The starting design is an antibody Fv modelled against UPF0457 protein GTNG_2792 from Geobacillus thermodenitrificans. Its CDR-H2 rests on a helical face of the target, while CDR-H1, CDR-H3 and CDR-L3 engage the neighbouring strands. All structures and binding effects here are computed, not measured.

Target: MMSGIKVEKLNDKLVISWLLSKIEVPISDIVKVTFDDTYGGEEKTAIRIGTPYGATDRLVILTHSNTYILFTTDAISIKNKIFSFINEQLQQK

Starting design: VH: QVQLVQSGAEVKKPGASVKVSCKASGYTSRNDAIHWVRQAPGQGLEWVGWIDPYSGFTFYAQKFRGRVTMTRDTSISTAYMELSRLRSDDTAVYYCARESIKPGGRSIILDPWGRGTLVTVSS VL: QAVLTQPPSVSGAPGQRVTISCTGSSSNIGARNVVHWYQQLPGTAPKLLIYENNKRPSGVPDRFSGSKSGTSASLAITGLQAEDEADYYCQSLLNQFTGGVFGGGTQLTVL

A model of the two together, with the target as the first chain:
């Protein structure tokens, strides 16, 4: 299914893609990645990505300035990817 | 109310390993990371790292990378911290604490904390 | 790692007001980071006292207050009581991934 949400790391940014849309979130702005949408303010003001119809889960990305709600069937995998990107950015030698 | 129940005190020799447990009782959330913070006698708080108990993902303070391993068993709501190659300066009380966010908040807090597990490393 | 500087000790008599400072930098307290405060009574685990600079959790008396200005934060305790004798730690947060940066702690003595 080509309409799924995809995430990738580009430099210091998380890139969230759905259909023709791309949203860039600075990784340093991410406060928490969670399944609970009661964090970080009103659900009405959240930036919603994907379609709730057919999605089994919500993944919430809380940043210092915005709340992103991702409607997906793949929330656990996306969360793990985001954590890996953040860990990769925080790794130092 | 969530409570964190930690395993009992341990006495170890230098070079050994220790594994401390932290069981969440009451309510648990798949979103609540467990942090580990230690406090040497008469000293301040030192962050060790955290584990996301749902995914098992871990972040460790640089000082402890290579010596600490955090794991969990979701079936019993328990997080573990194992510290290897113990030295006398690892003597400390090891606390677990739940990461949470207050409703409407935009920051993480540590609340509640376990009562701590004293680990004594002596020859 | 970011360093948060607290005075090693402060003291006050019962009924007095004391303040505990937490000095950071433009990269932590001076940025968008918030400051939390934890109280550690003798022989016990730390407990959340003030969160997000100046908010009190349920059960914390209003004689405890917090503030943040510039690169510093402050915890104020009015009407000092014997049970306030404890260690106090500030914490400046960036995100869930760096969450363990604490100030060095301040021992409050009630005379």
């Amino acid at each position: 299914m080509m309409s799924g949400i995809k995430v990738e790391k580009l430099n210091d940014k998380l890139v969230i893609s759905w259909l023709l849309s791309k949203i860039e979130v600075p990784i340093s702005d991410i406060v928490k990645v969670t399944f609970d949408d009661t964090y970080g303010g009103e659900e009405k003001t959240a930036i919603r990505i994907g379609t709730p119809y057919g999605a089994t889960d919500r993944l919430v990305i809380l940043t210092h300035s915005n709340t992103y709600i991702l409607f997906t069937t793949d929330a656990i995998s996306i969360k793990n990817k985001i954590f890996s990107f953040i860990n990769e950015q925080l790794q130092q030698k | 109310q969530v409570q964190l129940v930690q395993s009992g005190a341990e006495v170890k020799k230098p070079g050994a390993s220790v594994k401390v447990s932290c069981k969440a009782s009451g309510y648990t959330s798949r979103n609540d990371a467990i942090h580990w913070v230690r406090q040497a006698p008469g000293q301040g708080l030192e962050w060790v790292g955290w584990i996301d108990p749902y995914s098992g993902f871990t972040f460790y303070a640089q000082k402890f990378r290579g010596r600490v391993t955090m794991t969990r068993d979701t079936s019993i709501s328990t997080a573990y911290m194992e510290l290897s190659r113990l030295r006398s300066d690892d003597t400390a009380v090891y606390y677990c604490a739940r990461e949470s966010i207050k409703p409407g908040g935009r920051s993480i807090i540590l609340d509640p904390w376990g009562r701590g597990t004293l680990v004594t490393v002596s020859s | 790692q970011a360093v948060l500087t607290q005075p090693p000790s402060v003291s006050g008599a019962p009924g007095q007001r004391v303040t505990i400072s937490c000095t950071g930098s433009s990269s932590n307290i001076g940025a968008r980071n918030v400051v939390h405060w934890y109280q550690q009574l003798p022989g016990t685990a730390p407990k959340l006292l003030i969160y997000e600079n100046n908010k009190r959790p349920s059960g914390v008396p209003d004689r405890f207050s917090g503030s943040k200005s510039g690169t510093s934060a402050s915890l104020a305790i009015t009407g000092l009581q014997a049970e306030d004798e404890a260690d106090y730690y500030c914490q400046s947060l960036l995100n869930q991934f760096t969450g363990g940066v604490f100030g060095g702690g301040t021992q409050l003595t009630v005379l």

Binder residues carry H: or L: for the heavy or light chain, and target residues have no prefix. Numbering is sequential along each chain.

At the outset, H:Asn31 and L:Gln96 hydrogen-bond to the strand running from Val31 to Phe35. Several aromatic side chains surround helical Phe83, and salt bridges join H:Asp52 to Lys79 and H:Glu99 to Lys32.

## Design 1: CDR-H1 and H3

Mutating H:arginine 30 to isoleucine, H:aspartate 32 to leucine and H:glutamate 99 to glutamine leaves predicted affinity about the same. Packing between H:Arg30 and Phe35 disappears, as does the Lys32 salt bridge. New CDR-H2 backbone hydrogen bonds to Asn80 and Asn87 may compensate. The starting design stays.

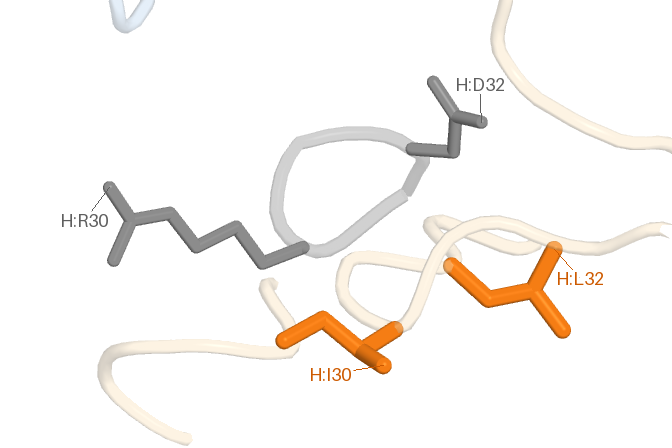
H:arginine 30 to isoleucine and H:aspartate 32 to leucine, with the old binder overlaid on the new pose; old side chains are gray, new ones orange and target residues, where drawn, blue. The close-ups each come from a single predicted structure, whose polar contacts are dashed; the text counts only contacts that most of the models share.

## Design 2: CDR-H1 and H2

With H:asparagine 31 to tyrosine and H:phenylalanine 59 to asparagine, the modelled interaction gets weaker. Tyrosine still lies against Phe35 but makes none of the asparagine's hydrogen bonds to the strand. The small, polar H:Asn59 gives up packing against Ile86, Asn87 and Leu90. Either loss could be responsible.

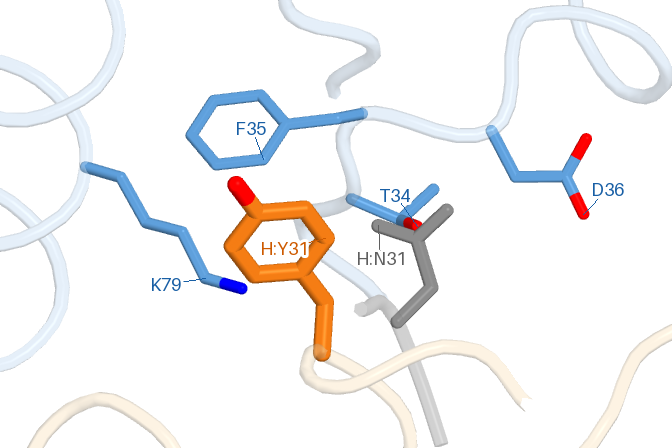
H:asparagine 31 to tyrosine, with Thr34, Phe35, Asp36 and Lys79.

## Design 3: CDR-H2

This design combines H:aspartate 52 to phenylalanine with H:phenylalanine 59 to asparagine, and it underperforms the start in silico. The new ring reaches Lys79 but cannot pair with its charge, and H:Asn59 again only grazes the helix. That asparagine is suspect, though its effect is not isolated.

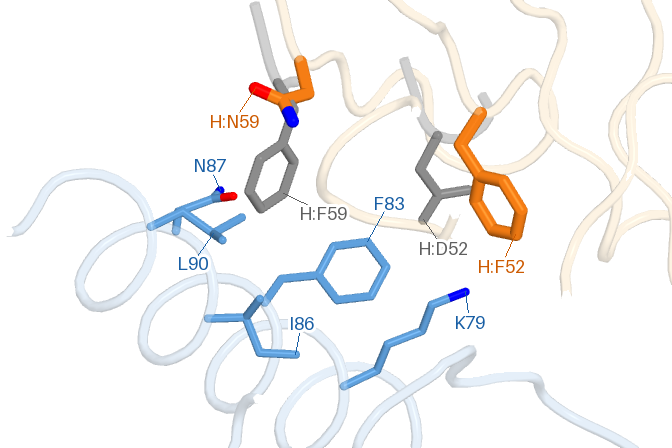
H:aspartate 52 to phenylalanine and H:phenylalanine 59 to asparagine, with Lys79, Phe83, Ile86, Asn87 and Leu90.

## Design 4: CDR-H3 and L3

After H:serine 100 to glycine, H:isoleucine 101 to leucine and L:glycine 99 to proline, predicted affinity is higher. Only the leucine contacts the target steadily, keeping Tyr39 and trading Lys32 for Leu62, a natural hydrophobic partner. Glycine and proline may contribute through loop shape. All three carry forward into the best design so far.

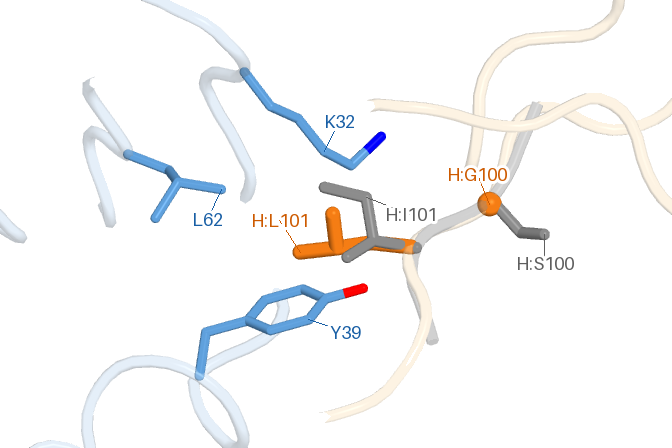
H:isoleucine 101 to leucine and H:serine 100 to glycine, with Lys32, Tyr39 and Leu62.

## Design 5: CDR-H3 and L3

Adding H:glycine 105 to serine, H:isoleucine 108 to proline and L:leucine 94 to valine makes the Fv less likely to bind, by the model. Proline meets Val31 where isoleucine met Lys32, and valine keeps the His64 contact. The cost may lie elsewhere, since H:Trp50 leaves Phe83 and H:Leu101 leaves Tyr39.

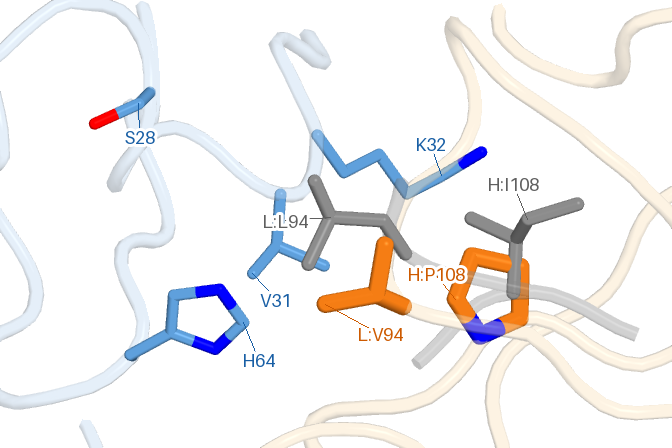
L:leucine 94 to valine and H:isoleucine 108 to proline, with Ser28, Val31, Lys32 and His64.

## Design 6: CDR-H3

The combination of H:glutamate 99 to glycine, H:isoleucine 108 to proline and H:aspartate 111 to glycine slightly outperforms design 4 in silico. Lys32 loses its salt bridge and its packing with H:Ile108, but gains a hydrogen bond to the H:Gly105 backbone. H:Arg106 now bonds to His64. These gains may just outweigh the losses, which include packing on Tyr39 and Leu62. This becomes the best design so far.

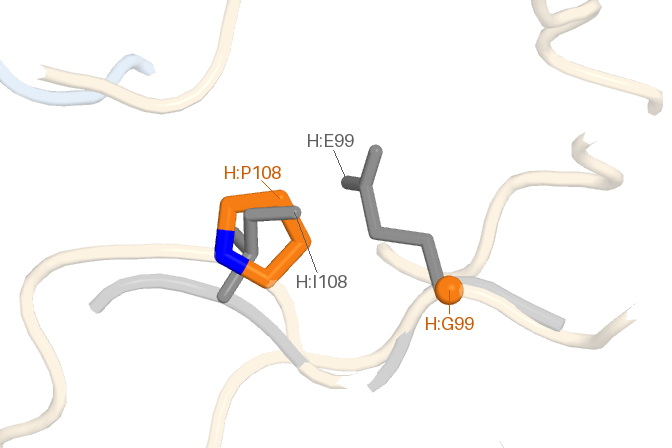
H:isoleucine 108 to proline and H:glutamate 99 to glycine, with the old binder overlaid on the new pose.

## Design 7: CDR-H1, H2 and L3

With H:asparagine 31 to threonine, H:aspartate 52 to glutamine and L:phenylalanine 97 to glutamine, predicted affinity is far lower. The Fv adopts a different pose, placing these residues at Pro52, Thr51 and Gly54, respectively. In design 6, L:Phe97 spans Ile30, Lys32, Val33, Phe83 and Ile86, a largely hydrophobic patch poorly suited to glutamine. Losing that ring along with the H:Asn31 hydrogen bonds plausibly dislodges the binder.

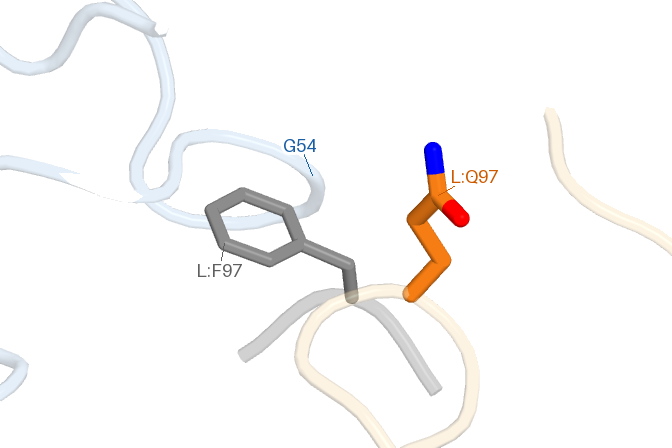
L:phenylalanine 97 to glutamine near Gly54, with the old binder overlaid on the new pose.

## Design 8: CDR-H3 and L3

The mutations are H:glycine 104 to asparagine, H:glycine 105 to serine and L:glutamine 96 to asparagine, and the modelled interaction gets much weaker. L:Asn96 keeps an amide but is one methylene shorter, and the hydrogen bonds to the Val31 and Val33 backbones vanish. Reach probably matters, although H:Ser105 also lacks the glycine's backbone bond to Lys32.

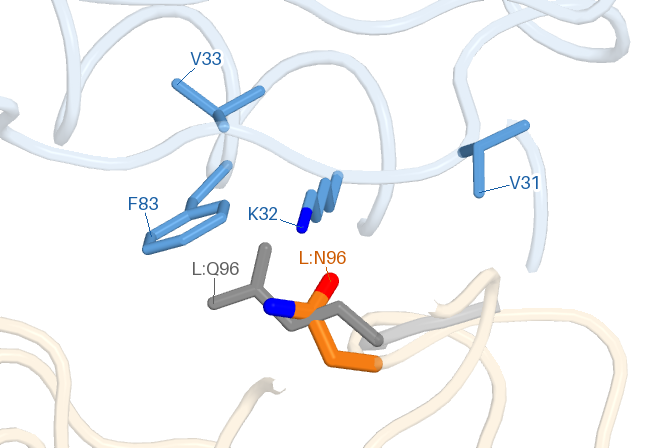
L:glutamine 96 to asparagine, with Val31, Lys32, Val33 and Phe83.

## Design 9: CDR-H2, H3 and L3

Changing H:proline 53 to leucine, H:isoleucine 109 to aspartate and L:leucine 94 to aspartate gives a design that performs about like design 6 in silico. Neither heavy-chain position holds a lasting contact, and L:Asp94 only brushes Val31 and His64, which may explain the tolerance. The mutations are not kept.

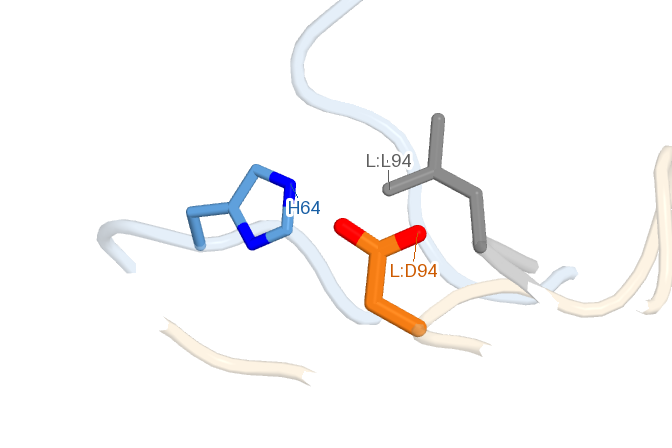
L:leucine 94 to aspartate, with His64.

## Design 10: CDR-H2 and L3

With H:proline 53 to threonine and L:leucine 94 to valine, the Fv is more likely to bind, by the model. The contacts explain little: threonine has no stable target partner and valine remains peripheral. H:Phe59 does gain packing against Phe83, perhaps because removing proline lets CDR-H2 adjust. The same valine appears in design 5, so it is no guarantee of a gain. Both mutations join the best design so far.

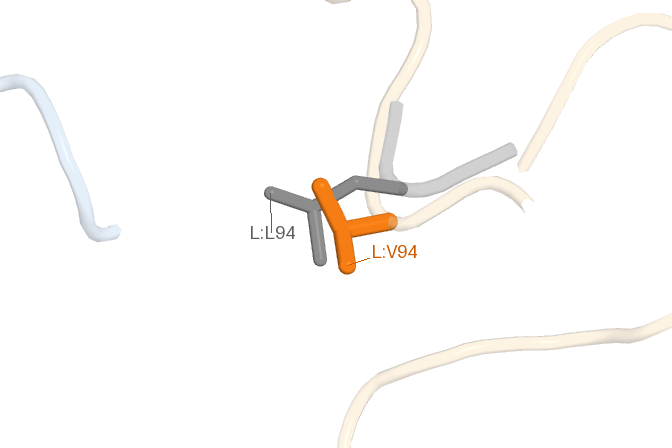
L:leucine 94 to valine in close-up.

## Design 11: CDR-H1 and H2

Pairing H:asparagine 31 to methionine with H:tyrosine 54 to histidine makes predicted affinity much lower. Methionine cannot reproduce the amide's hydrogen bonds to Asp37 and the Phe35 backbone, and it disengages. The smaller histidine loses Phe35 and hardly reaches Ile76. With H:Arg30 also leaving Phe35 and Asp57, this side of the interface appears to come apart.

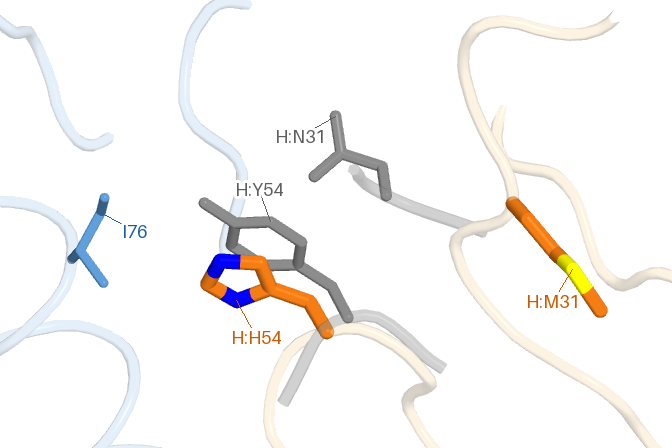
H:asparagine 31 to methionine and H:tyrosine 54 to histidine, with Ile76 and the old binder overlaid on the new pose.

## Design 12: CDR-H1 and H3

Here H:arginine 30 to lysine, H:proline 103 to serine and H:arginine 106 to serine together underperform design 10 in silico. Lysine preserves both the Phe35 packing and the Asp57 salt bridge, and H:Ser103 adds a hydrogen bond to Thr38. The likelier cost is the short H:Ser106, which loses the arginine's hold on Val31 and His64. The L:Arg32 salt bridge to Asp29 also goes.

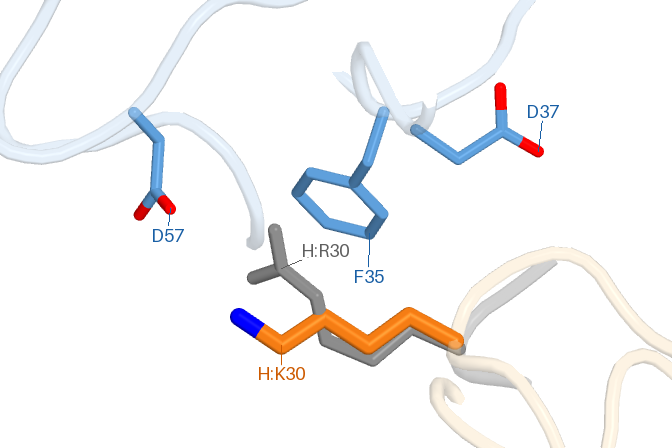
H:arginine 30 to lysine, with Phe35, Asp37 and Asp57.

## Design 13: CDR-H1 and L3

After H:arginine 30 to asparagine and L:valine 94 to phenylalanine, the modelled interaction gets weaker. Neutral asparagine retains Phe35 but forfeits the Asp57 salt bridge, a plausible cause. The larger L:Phe94 still only skims Val31 and His64.

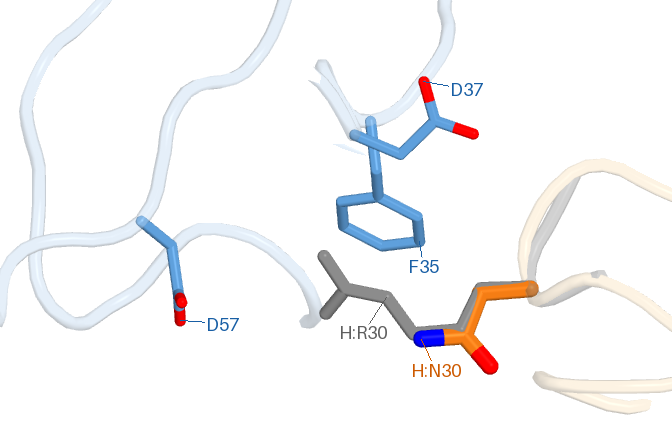
H:arginine 30 to asparagine, with Phe35, Asp37 and Asp57.

## Design 14: CDR-H3 and L3

Mutating H:glycine 105 to serine, H:arginine 106 to lysine and L:glutamine 96 to glutamate lowers predicted affinity. Serine and glutamate retain their predecessors' contacts, whereas lysine leaves Val31 and His64 for Leu62. Positive charge alone may therefore be no substitute for arginine's guanidinium group. Placing a charged glutamate against the strand backbone could also cost something.

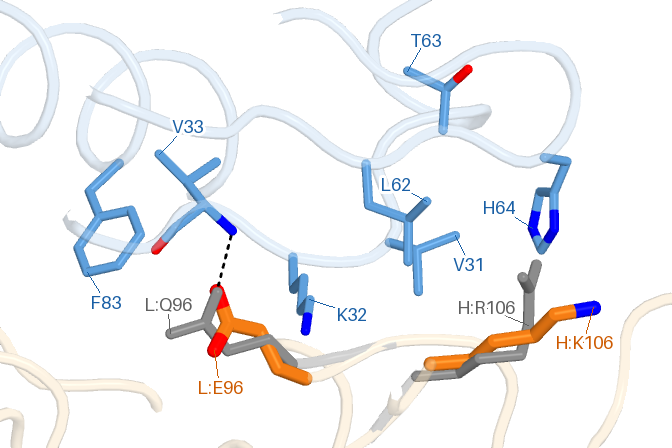
L:glutamine 96 to glutamate and H:arginine 106 to lysine, with Val31, Lys32, Val33, Leu62 and His64.

## Design 15: CDR-H2, H3 and L3

With H:phenylalanine 59 to methionine, H:arginine 106 to serine and L:asparagine 95 to tryptophan, the design is less likely to bind, by the model. Methionine keeps Asn87 but loses Phe83 and Leu90, suggesting that a broad ring covers this helix better. Serine again drops the hydrogen bond to His64, and the tryptophan's added packing there apparently does not make up for the losses.

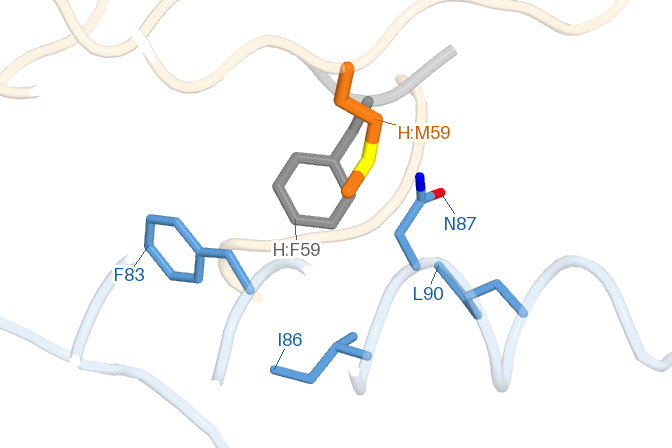
H:phenylalanine 59 to methionine, with Phe83, Ile86, Asn87 and Leu90.

## Design 16: CDR-H1

Combining H:serine 29 to phenylalanine with H:arginine 30 to threonine weakens the modelled interaction. Neither new residue settles against the target, so the arginine's contacts with Phe35 and Asp57 are gone. Neighbouring H:Asn31 also loses Thr34 and Phe35, which suggests that the loop itself is disturbed.

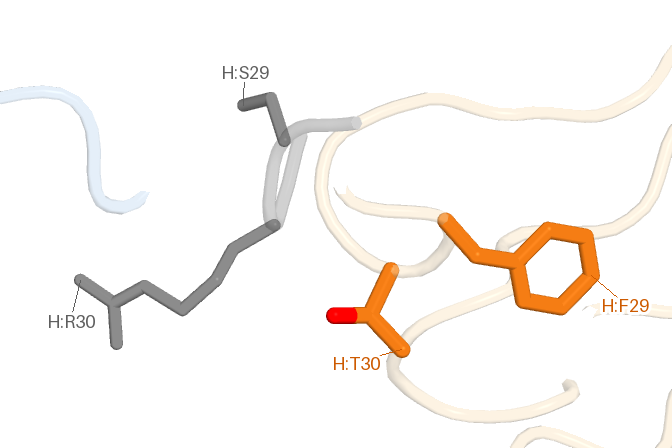
H:arginine 30 to threonine and H:serine 29 to phenylalanine, with the old binder overlaid on the new pose.

## What the predictions favor

Design 10 is the best overall, with far higher predicted affinity than the start. It carries the mutations from designs 4, 6 and 10.

Final design: VH: QVQLVQSGAEVKKPGASVKVSCKASGYTSRNDAIHWVRQAPGQGLEWVGWIDTYSGFTFYAQKFRGRVTMTRDTSISTAYMELSRLRSDDTAVYYCARGGLKPGGRSPILGPWGRGTLVTVSS VL: QAVLTQPPSVSGAPGQRVTISCTGSSSNIGARNVVHWYQQLPGTAPKLLIYENNKRPSGVPDRFSGSKSGTSASLAITGLQAEDEADYYCQSLVNQFTPGVFGGGTQLTVL

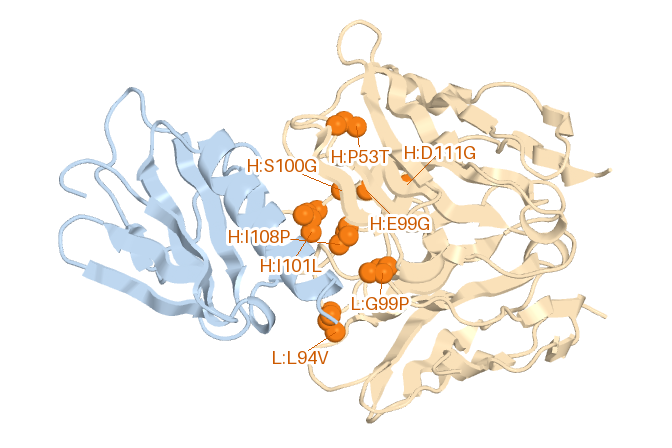
The final complex, with the target pale blue, the binder pale orange and side chains that differ from the start as orange spheres.

Because every design changes several residues, preferences at single positions are inferences. Along the strand from Val31 to Phe35, the predictions favor amides that reach the target backbone: H:Asn31 and L:Gln96. On the helical face they favor aromatic rings, with H:Trp50, H:Phe57, H:Phe59 and L:Phe97 around Phe83, and H:Tyr54 bridging Ile76 and Phe35. Around these they favor a positive side chain like H:Arg30 for Asp57, a negative one like H:Asp52 for Lys79, and the long H:Arg106 for Val31 and His64. A salt bridge to Lys32 appears dispensable.

The predicted gains come from sets of mutations that mostly alter loop positions with little direct contact, often adding or removing glycine or proline. The modelling favors exploring such positions while avoiding bulky replacements for H:Asn31, a shorter side chain at L:Gln96, and the loss of the contacting rings or H:Arg106.